The target is UPF0250 protein PN36_04485, from bacteria: MNDEDIDLFDFPCEFSLKVMGKSADDFEVLIVKIVRRHCQDLGAVTTRSSKGGKYMSVTVAITAQSRIQLDALYTELSGHERVVMVL

The starting binder is an antibody Fv: VH: QVQLVQSGPEVKKPGASVKVSCKASGYTFTNYYISWVRQAPGQGLEWLGWINPKNGETNYAQKFQGRVTMTTDTSTSTASMELRSLRSDDTAVYYCARNVKDKLFAYPGGGFAALLPWGQGTLVTVSS VL: DIQMTQSPVSLSASVGDRVTITCRASQSIFGVLNWYQQKPGRAPKLLIYYNTPLKTGGPSRFSGRGSETEFSLTISSLQPEDFATYYCQQGYDNRFTFGQGTKLEIK

Computed backbone of the complex, before any changes:
């Protein structure tokens, strides 16, 4: 366990999760499906393309209930082969 | 408890140099970058740069390139900032602050970071 | 360097008012924007991280919004302790820049 890490968020909190990956028609659906495995209620979902259109980002508003929930979601997203970055 | 405690006020003449120190406690000093930020009387916040205590790497704001030097001493958990060729408009409160990010994000000292905590500030007055 | 432009420079408001302070980045910073509160004679205090309130930051009446270049801090019902100067700060690149600050004063 690394004691240097800081827990900056106060739960429950509204959190805006941004997930980036290569552009594909099913990327938004993929990300929403993953997020729904961890969060029952989703807020706004927005999608943006990069300059040139090779990458896209999906932003999902959630109400994160606990650190454990948020960590699990981040871990699944960041480990997914189609995900370039999670913010 | 994480704390940054700074050296006391300084009064300097134009052309001189000043060195402000910042002693850290309550955390592993080498795991976090230290930023320096100043605030002239009645003015906003101005970032001077950061230093990585682990390897001494620095990144200075362009305005201060050539005039500022940041160092650390890991044996005393102390960061220092030296500003040379002082002018009257260098009169300000100088803060050290620790670069932090949420543990979900990969650590580099630059990206995705905020400043927490801040030192109490060191007033540096430059006058004839 | 990424330029951060805050508006307004100052704002007068009454207790109970809803206020919004804006911050614009000169390029996309992908939501990597923080807000600080500073009271006279004191060091700034980190209030909002990535548009999210801190564990030890401000009360729930503070909220951050924004994406790419346009950001706002909203205080839903002003309290006497909220009269302070507020700064945005981008943390996207390895170089920090602050907005000019917005001084919030009691009317």
């Amino acid at each position: 366990m690394n004691d240097e890490d800081i827990d900056l968020f106060d739960f429950p909190c509204e959190f805006s999760l941004k997930v980036m990956g290569k552009s594909a028609d099913d990327f938004e659906v993929l990300i929403v499906k993953i997020v729904r495995r961890h969060c029952q209620d989703l807020g706004a979902v927005t999608t943006r393309s990069s300059k040139g259109g090779k990458y896209m980002s999906v932003t999902v508003a959630i109400t994160a209930q606990s650190r454990i929930q948020l960590d699990a979601l981040y871990t699944e997203l960041s480990g997914h082969e189609r995900v370039v970055m999670v913010l | 408890q994480v704390q940054l405690v700074q050296s006391g006020p300084e009064v300097k003449k134009p052309g001189a140099s000043v060195k402000v120190s910042c002693k850290a406690s309550g955390y592993t000093f080498t795991n976090y970058y230290i930023s320096w930020v100043r605030q002239a009387p009645g003015q906003g916040l101005e970032w001077l740069g950061w230093i990585n205590p682990k390897n001494g790497e620095t990144n200075y704001a362009q305005k201060f390139q050539g005039r500022v030097t940041m160092t650390t001493d890991t044996s005393t958990s102390t960061a220092s900032m030296e500003l040379r060729s002082l002018r009257s408009d260098d009169t300000a409160v100088y803060y050290c602050a620790r670069n932090v990010k949420d543990k979900l994000f990969a650590y580099p000292g630059g990206g995705f970071a905020a400043l927490l905590p801040w030192g109490q500030g060191t007033l540096v007055t430059v006058s004839s | 360097d990424i330029q951060m432009t805050q508006s307004p420079v100052s704002l007068s408001a009454s207790v109970g008012d809803r206020v919004t302070i804006t911050c614009r980045a000169s390029q996309s910073i992908f939501g990597v924007l923080n807000w600080y509160q500073q009271k006279p004679g004191r060091a700034p205090k980190l209030l909002i991280y990535y548009n999210t309130p801190l564990k030890t930051g401000g009360p729930s009446r503070f909220s951050g919004r924004g994406s790419e270049t346009e950001f706002s801090l909203t205080i839903s019902s002003l309290q006497p302790e909220d009269f302070a100067t507020y700064y945005c700060q981008q943390g996207y690149d390895n170089r920090f820049t602050f907005g000019q600050g917005t001084k919030l004063e009691i009317k």

Our site spans a loop near the target's N-terminus, from Asp5 to Asp10, a helix face from Arg67 to Ser78, strand residues including Phe15, Arg48 and Thr59, and the C-terminal Leu87. Residues marked H: and L: belong to the binder's heavy and light chains, numbered sequentially along each, and unprefixed residues are the target's.

Nobody has measured binding here: every structure and effect comes from a prediction model. Each round edits the working design, the best so far. We begin with an antibody that the model cannot confidently place on the target.

## Round 1

We make H:Arg98Gln and H:Lys103Tyr, both in CDR-H3, and predicted affinity falls. The pair removes positive charge from a binder facing an acidic site, which may be unhelpful. But neither version has a reliable pose, so that is only a guess.

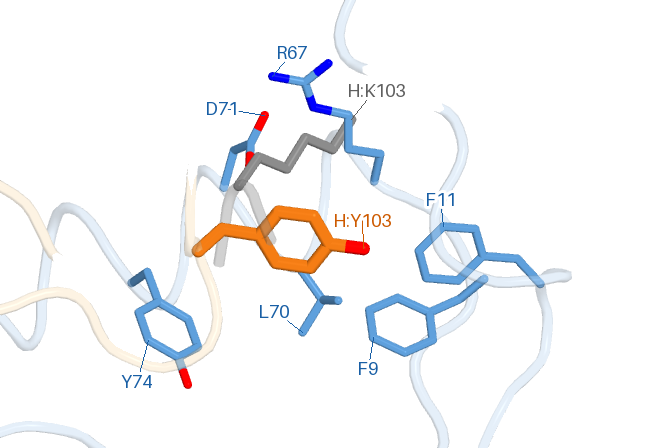
H:Lys103Tyr near target Phe9, Arg67 and Asp71, with the old binder laid onto the new pose; in the close-ups, old side chains are gray, new ones orange and target residues blue. Dashes in these pictures mark polar contacts in a single prediction; the discussion ignores those that don't recur across predictions.

## Round 2

H:Val100Ile, in the same loop, underperforms in silico. Isoleucine keeps valine's branched, hydrophobic character and adds a carbon. With the docking still uncertain, we cannot say why that costs anything.

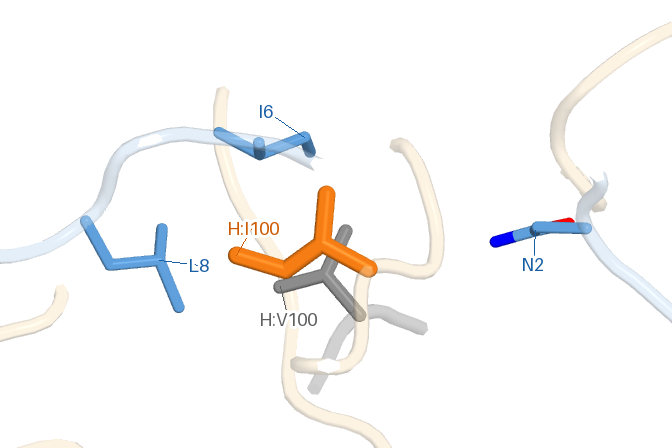
H:Val100Ile with target Asn2, Ile6 and Leu8.

## Round 3

Next come H:Tyr32Asp in CDR-H1, H:Phe112Met in CDR-H3 and L:Pro53Gln in CDR-L2. Computed binding goes down. Two aromatic rings and a backbone-constraining proline disappear together, and there are no trustworthy contacts to tell us which matters.

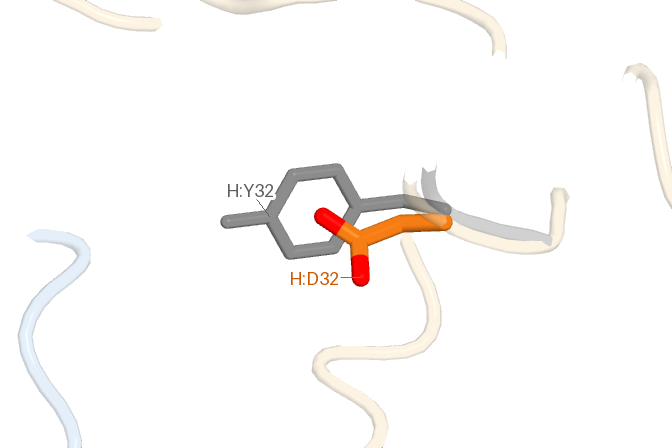
H:Tyr32Asp, with the old binder laid onto the new pose and no target residue near enough to draw.

## Round 4

H:Lys103Asn, on its own, brings a predicted loss. A long, positively charged side chain becomes a short, neutral amide. The pose remains unresolved, but this time we can pin the result on one position: the model prefers lysine.

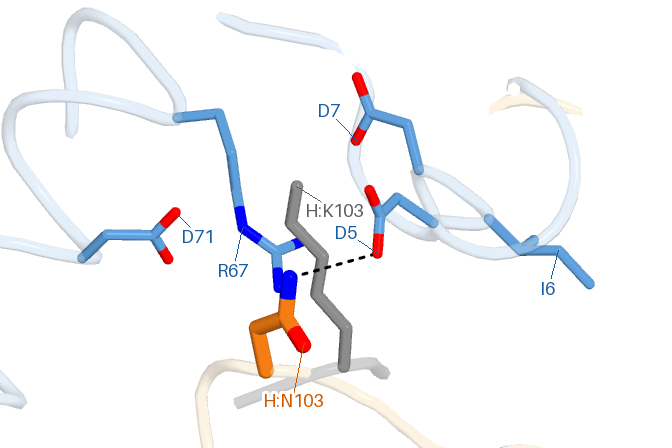
H:Lys103Asn with target Ile6, Asp7, Arg67 and Asp71.

## Round 5

With H:Asp102Glu and H:Phe105Ser in CDR-H3, plus L:Phe30Leu in CDR-L1, predicted affinity decreases. The acid gets longer and both phenylalanines give way to smaller residues. The antibody still has no settled position, so the cause stays open.

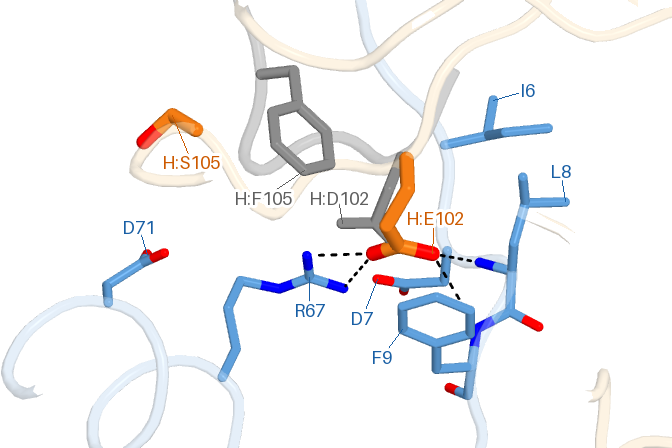
H:Asp102Glu and H:Phe105Ser near target Leu8, Phe9 and Arg67, with the old binder laid onto the new pose.

## Round 6

Now we try H:Asp102His alone, and it underperforms in silico. Histidine replaces a small carboxylate with a larger, mostly neutral ring. Either charge or size could be responsible, and no dependable pose helps us choose. We still hold the starting sequence.

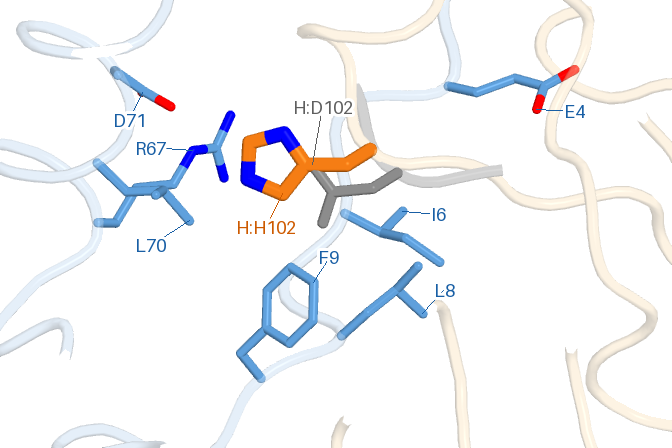
H:Asp102His with target Leu8, Phe9 and Arg67.

## Round 7

L:Phe30Ile changes a single CDR-L1 residue, and predicted affinity rises. We now have a pose we can read, with the isoleucine resting against Leu87 at the target's C-terminus. A compact aliphatic side chain plausibly fits there better than a flat ring. Leucine appeared here in round 5, but alongside other edits, so we cannot judge it separately. L:Ile30 enters the working design.

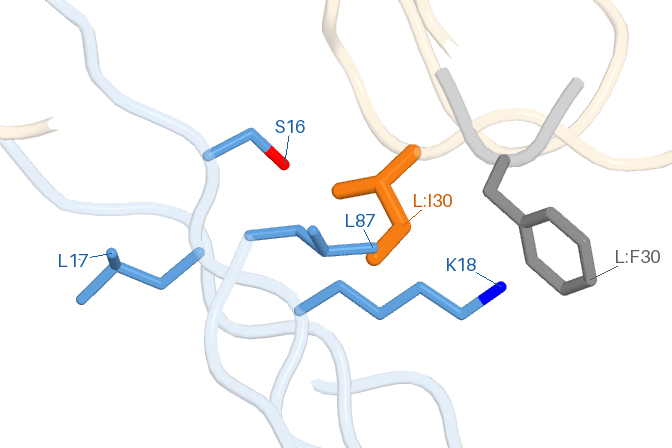
L:Phe30Ile with target Ser16, Lys18 and Leu87.

## Round 8

We combine H:Asn31Arg in CDR-H1 with H:Tyr107Arg and H:Pro108Phe in CDR-H3. The result is a large predicted gain.

H:Asn31 had a hydrogen bond to Glu4; the arginine lies against that residue and forms a salt bridge. On the helix, H:Tyr107 leaned on Tyr74 and Ser78, whereas H:Arg107 pairs with Asp71. H:Phe108 now covers Tyr74 and Thr75, where the proline made no lasting contact. Meanwhile, L:Thr52 leaves Phe9, and L:Lys55 loses its backbone hydrogen bond to Leu8.

The arginines complement target acids while a new ring takes over at Tyr74, which likely outweighs those losses. We cannot divide the credit, and all three edits go forward.

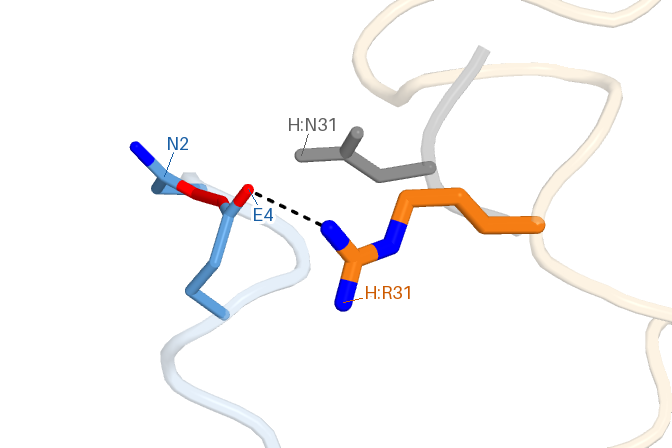
H:Asn31Arg with target Asn2 and Glu4.

## Round 9

L:Pro53Gln returns by itself, and computed binding goes down. The proline only grazed Asp10, while glutamine touches Phe9 and hydrogen-bonds to the Asp10 backbone. H:Ala106 also reaches Glu4. However, L:Thr52 loses Cys13 and L:Lys55 no longer rests against Asp10. Proline may be holding CDR-L2 in a shape that serves its neighbours, so we keep it. Always judge a new contact together with what changes around it.

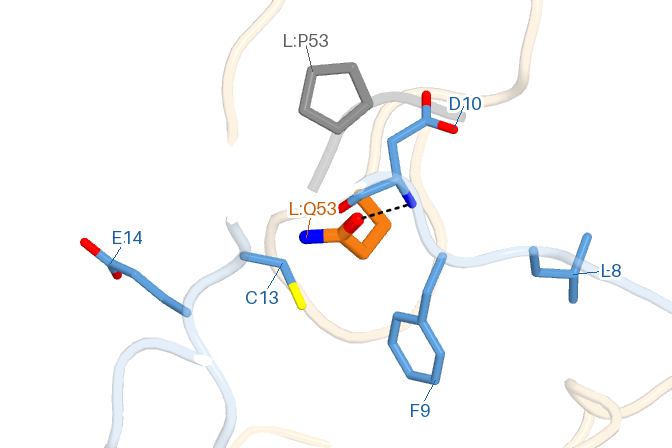
L:Pro53Gln with target Phe9, Asp10 and Cys13.

## Round 10

The edits are H:Tyr27Thr in CDR-H1, L:Tyr49Arg in the framework and L:Tyr50Gly in CDR-L2. Predicted affinity falls sharply, and the model can no longer place the antibody reliably.

H:Tyr27 had no persistent contact with the target. But L:Tyr49 lay against Leu8 and Phe9, and L:Tyr50 against Phe9 and Phe15. Replacing those rings with a charge and a glycine probably uncovers this hydrophobic patch, though the heavy-chain edit could contribute. All three tyrosines stay.

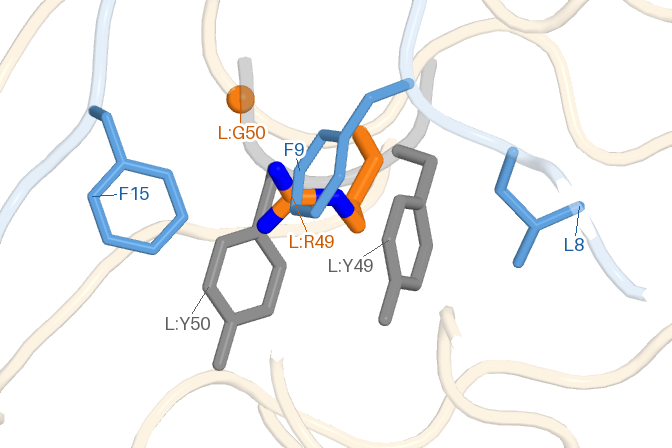
L:Tyr49Arg and L:Tyr50Gly near target Leu8, Phe9 and Phe15, with the variant laid onto the earlier design's pose.

## Round 11

What about L:Tyr49Trp alone? It underperforms in silico by a wide margin. Tryptophan touches Leu8 and Phe9 just as tyrosine did. H:Asp102 even gains contact with Leu8, and L:Lys55 recovers its backbone bond to that residue. The contacts do not explain this result. Perhaps the position needs tyrosine's particular shape or hydroxyl, since being aromatic is not enough. We retain L:Tyr49.

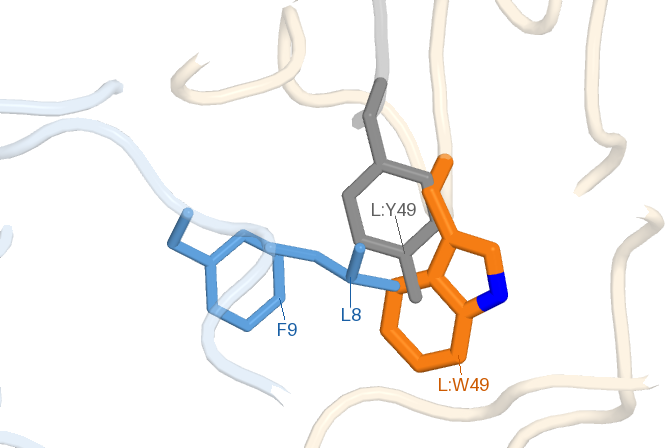
L:Tyr49Trp with target Leu8 and Phe9.

## Round 12

Pairing H:Asp102Gln with L:Tyr49Leu gives a large predicted loss, and the pose becomes uncertain.

In the working design, H:Asp102 sits against Phe9, hydrogen-bonds to the backbone of Leu8 and Phe9, and forms a salt bridge with Arg67, despite the nearby negative charge of Asp7. A short carboxylate is well suited to accepting backbone hydrogen bonds beside an arginine. Glutamine is longer and cannot form the salt bridge, while leucine removes the ring that met Leu8 and Phe9. Either could account for the drop, and we take neither.

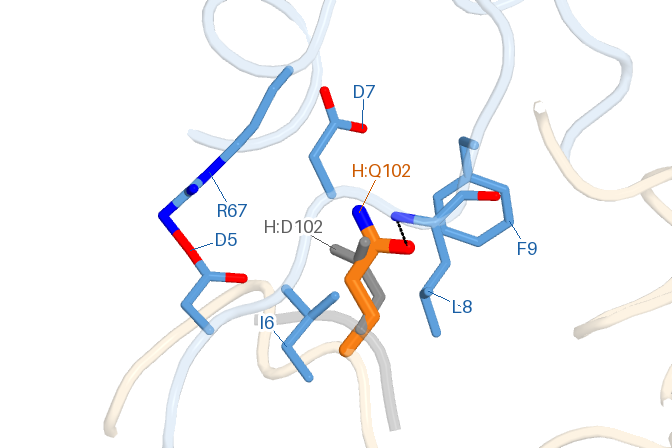
H:Asp102Gln with target Asp7, Leu8, Phe9 and Arg67.

## Round 13

Here H:Pro53Ala in CDR-H2 accompanies the reversion H:Arg107Tyr. Predicted affinity decreases steeply.

Neither residue at H:53 engages the target consistently. At H:107, the Asp71 salt bridge disappears and tyrosine finds no steady partner. H:Phe108 leaves Tyr74 and Thr75 and, along with H:Phe112, meets Leu87. H:Asp102 loses its bond to the Phe9 backbone, while L:Thr52 regains contact with Phe9.

This suggests that the arginine helps hold CDR-H3 on the helix, although the proline edit may also matter. The working design is unchanged.

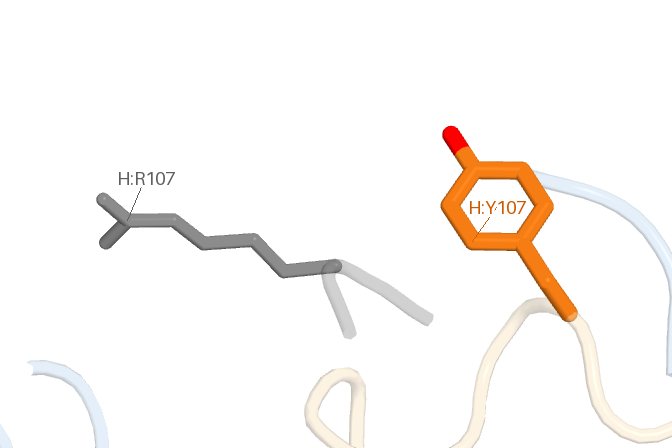
H:Arg107Tyr, with the old binder laid onto the new pose and no target residue within drawing range.

## Round 14

We introduce H:Tyr32His in CDR-H1 and L:Gly31Glu in CDR-L1, and the variant outperforms the working design in silico.

The tyrosine touched Asp3 and Ile6; the smaller histidine keeps just Ile6. Glycine only brushed Ser16, whereas glutamate has the reach to lie against Thr59 on the target's sheet. Elsewhere, L:Thr52 gains a hydrogen bond to the Glu14 backbone, and L:Lys55 bonds to Leu8, backbone to backbone. The light chain may be seated better, but we cannot say which edit is responsible. We keep both.

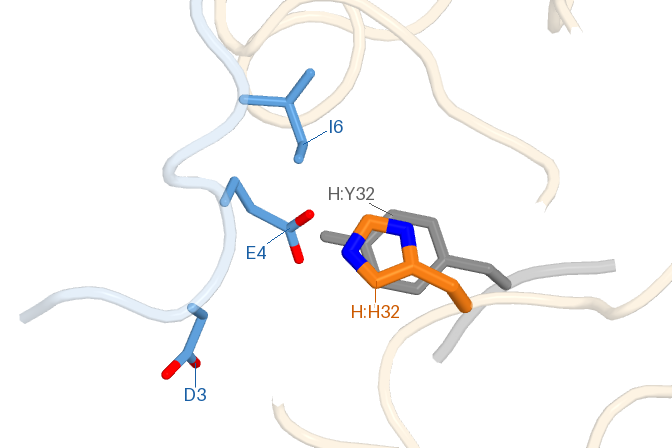
H:Tyr32His with target Asp3, Glu4 and Ile6.

## Round 15

With H:Arg31Gln in CDR-H1, and H:Asp102Trp and H:Lys103Trp in CDR-H3, computed binding goes down a long way. No reliable pose remains.

Notice that H:Arg31 no longer has a steady contact in the working design, so the CDR-H3 edits are the likelier cause. H:Asp102 ties the Leu8 and Phe9 backbone to Arg67. H:Lys103 makes a backbone hydrogen bond with Ile6 and lies along Ile6 and Arg67, despite sharing the arginine's charge. Two bulky rings probably cannot reproduce that close fit, and we discard the set.

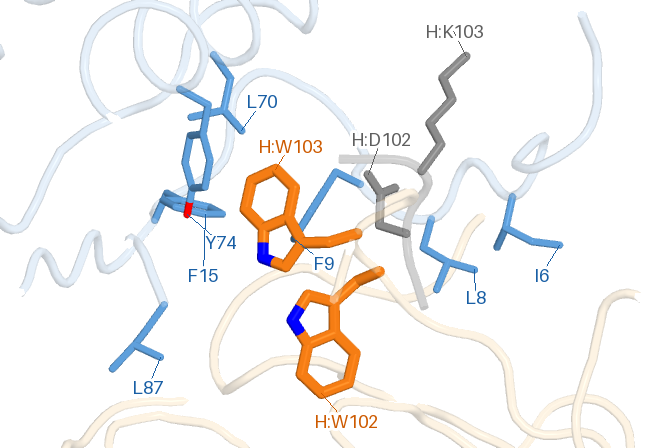
H:Lys103Trp and H:Asp102Trp near target Ile6, Leu8, Phe9 and Tyr74, with the variant laid onto the earlier design's pose.

## Round 16

H:Asp102Leu and H:Leu104Ile in CDR-H3 join L:Lys55Thr in CDR-L2. Predicted affinity falls heavily, and the model loses confidence in the docking.

Leucine at H:102 offers neither a charge for Arg67 nor side-chain hydrogen bonds. H:Leu104 nestled among Phe15, Leu70 and Tyr74, where isoleucine's different branching may fit poorly. L:Lys55 formed a salt bridge with Asp7, touched Asp10 and bonded to the Leu8 backbone; threonine lacks its charge and reach. Any of these could contribute, and none goes forward.

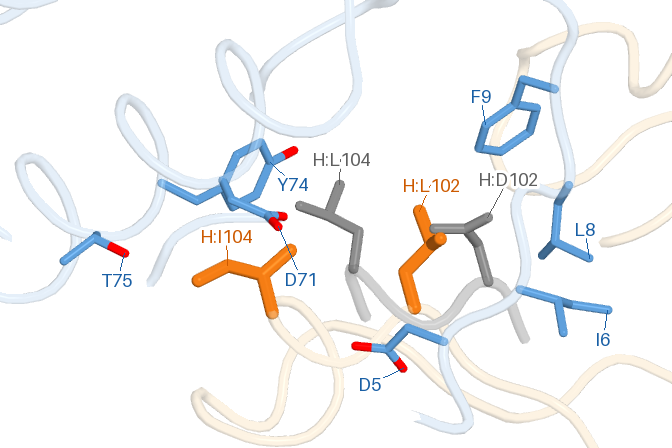
H:Asp102Leu and H:Leu104Ile with target Leu8, Phe9 and Tyr74.

## What the predictions favor

The best design overall comes from round 14. It carries H:Asn31Arg, H:Tyr32His, H:Tyr107Arg, H:Pro108Phe, L:Phe30Ile and L:Gly31Glu, has a confidently modelled interface, and far outperforms the start in silico.

Its sequence is: VH: QVQLVQSGPEVKKPGASVKVSCKASGYTFTRHYISWVRQAPGQGLEWLGWINPKNGETNYAQKFQGRVTMTTDTSTSTASMELRSLRSDDTAVYYCARNVKDKLFARFGGGFAALLPWGQGTLVTVSS VL: DIQMTQSPVSLSASVGDRVTITCRASQSIIEVLNWYQQKPGRAPKLLIYYNTPLKTGGPSRFSGRGSETEFSLTISSLQPEDFATYYCQQGYDNRFTFGQGTKLEIK

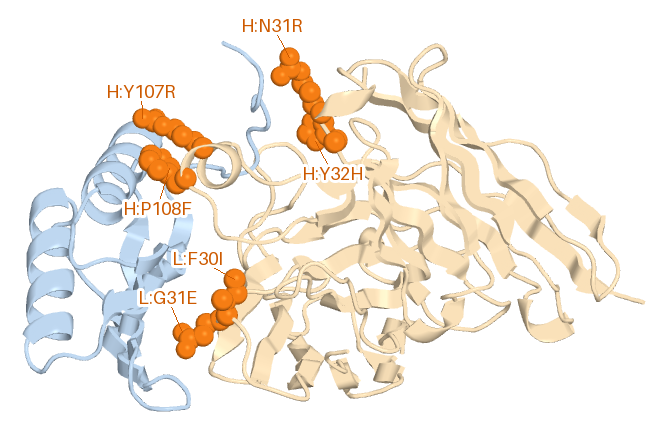
The whole final complex, with the target pale blue, the binder pale orange and side chains that differ from the start as orange spheres.

The predictions favor hydrophobic cover for Leu8, Phe9 and Phe15, supplied by L:Tyr49, L:Tyr50, L:Leu54 and H:Phe105. H:Leu104 and H:Phe108 extend that cover onto the helix around Tyr74, while H:Val100 and H:His32 meet Ile6. Near Leu87, the model prefers isoleucine to phenylalanine at L:30.

Around this core, it favors matched charges: H:Arg107 for Asp71, L:Lys55 for Asp7 and a short acid at H:102 for Arg67. L:Glu68 also pairs with Arg48, though no round tests it. The target's N-terminal loop offers backbone hydrogen bonds, taken up by H:Asp102, H:Lys103 and L:Lys55.

The predictions argue against replacing H:Asp102, H:Lys103 or L:Tyr49, since every variant that does so fares worse, although many carry other edits too. They also discourage trading L:Pro53 for glutamine, or assuming that a bigger ring fits better. In the model, this target wants closely fitted hydrophobic side chains at the centre, with complementary charges and backbone hydrogen bonds around them.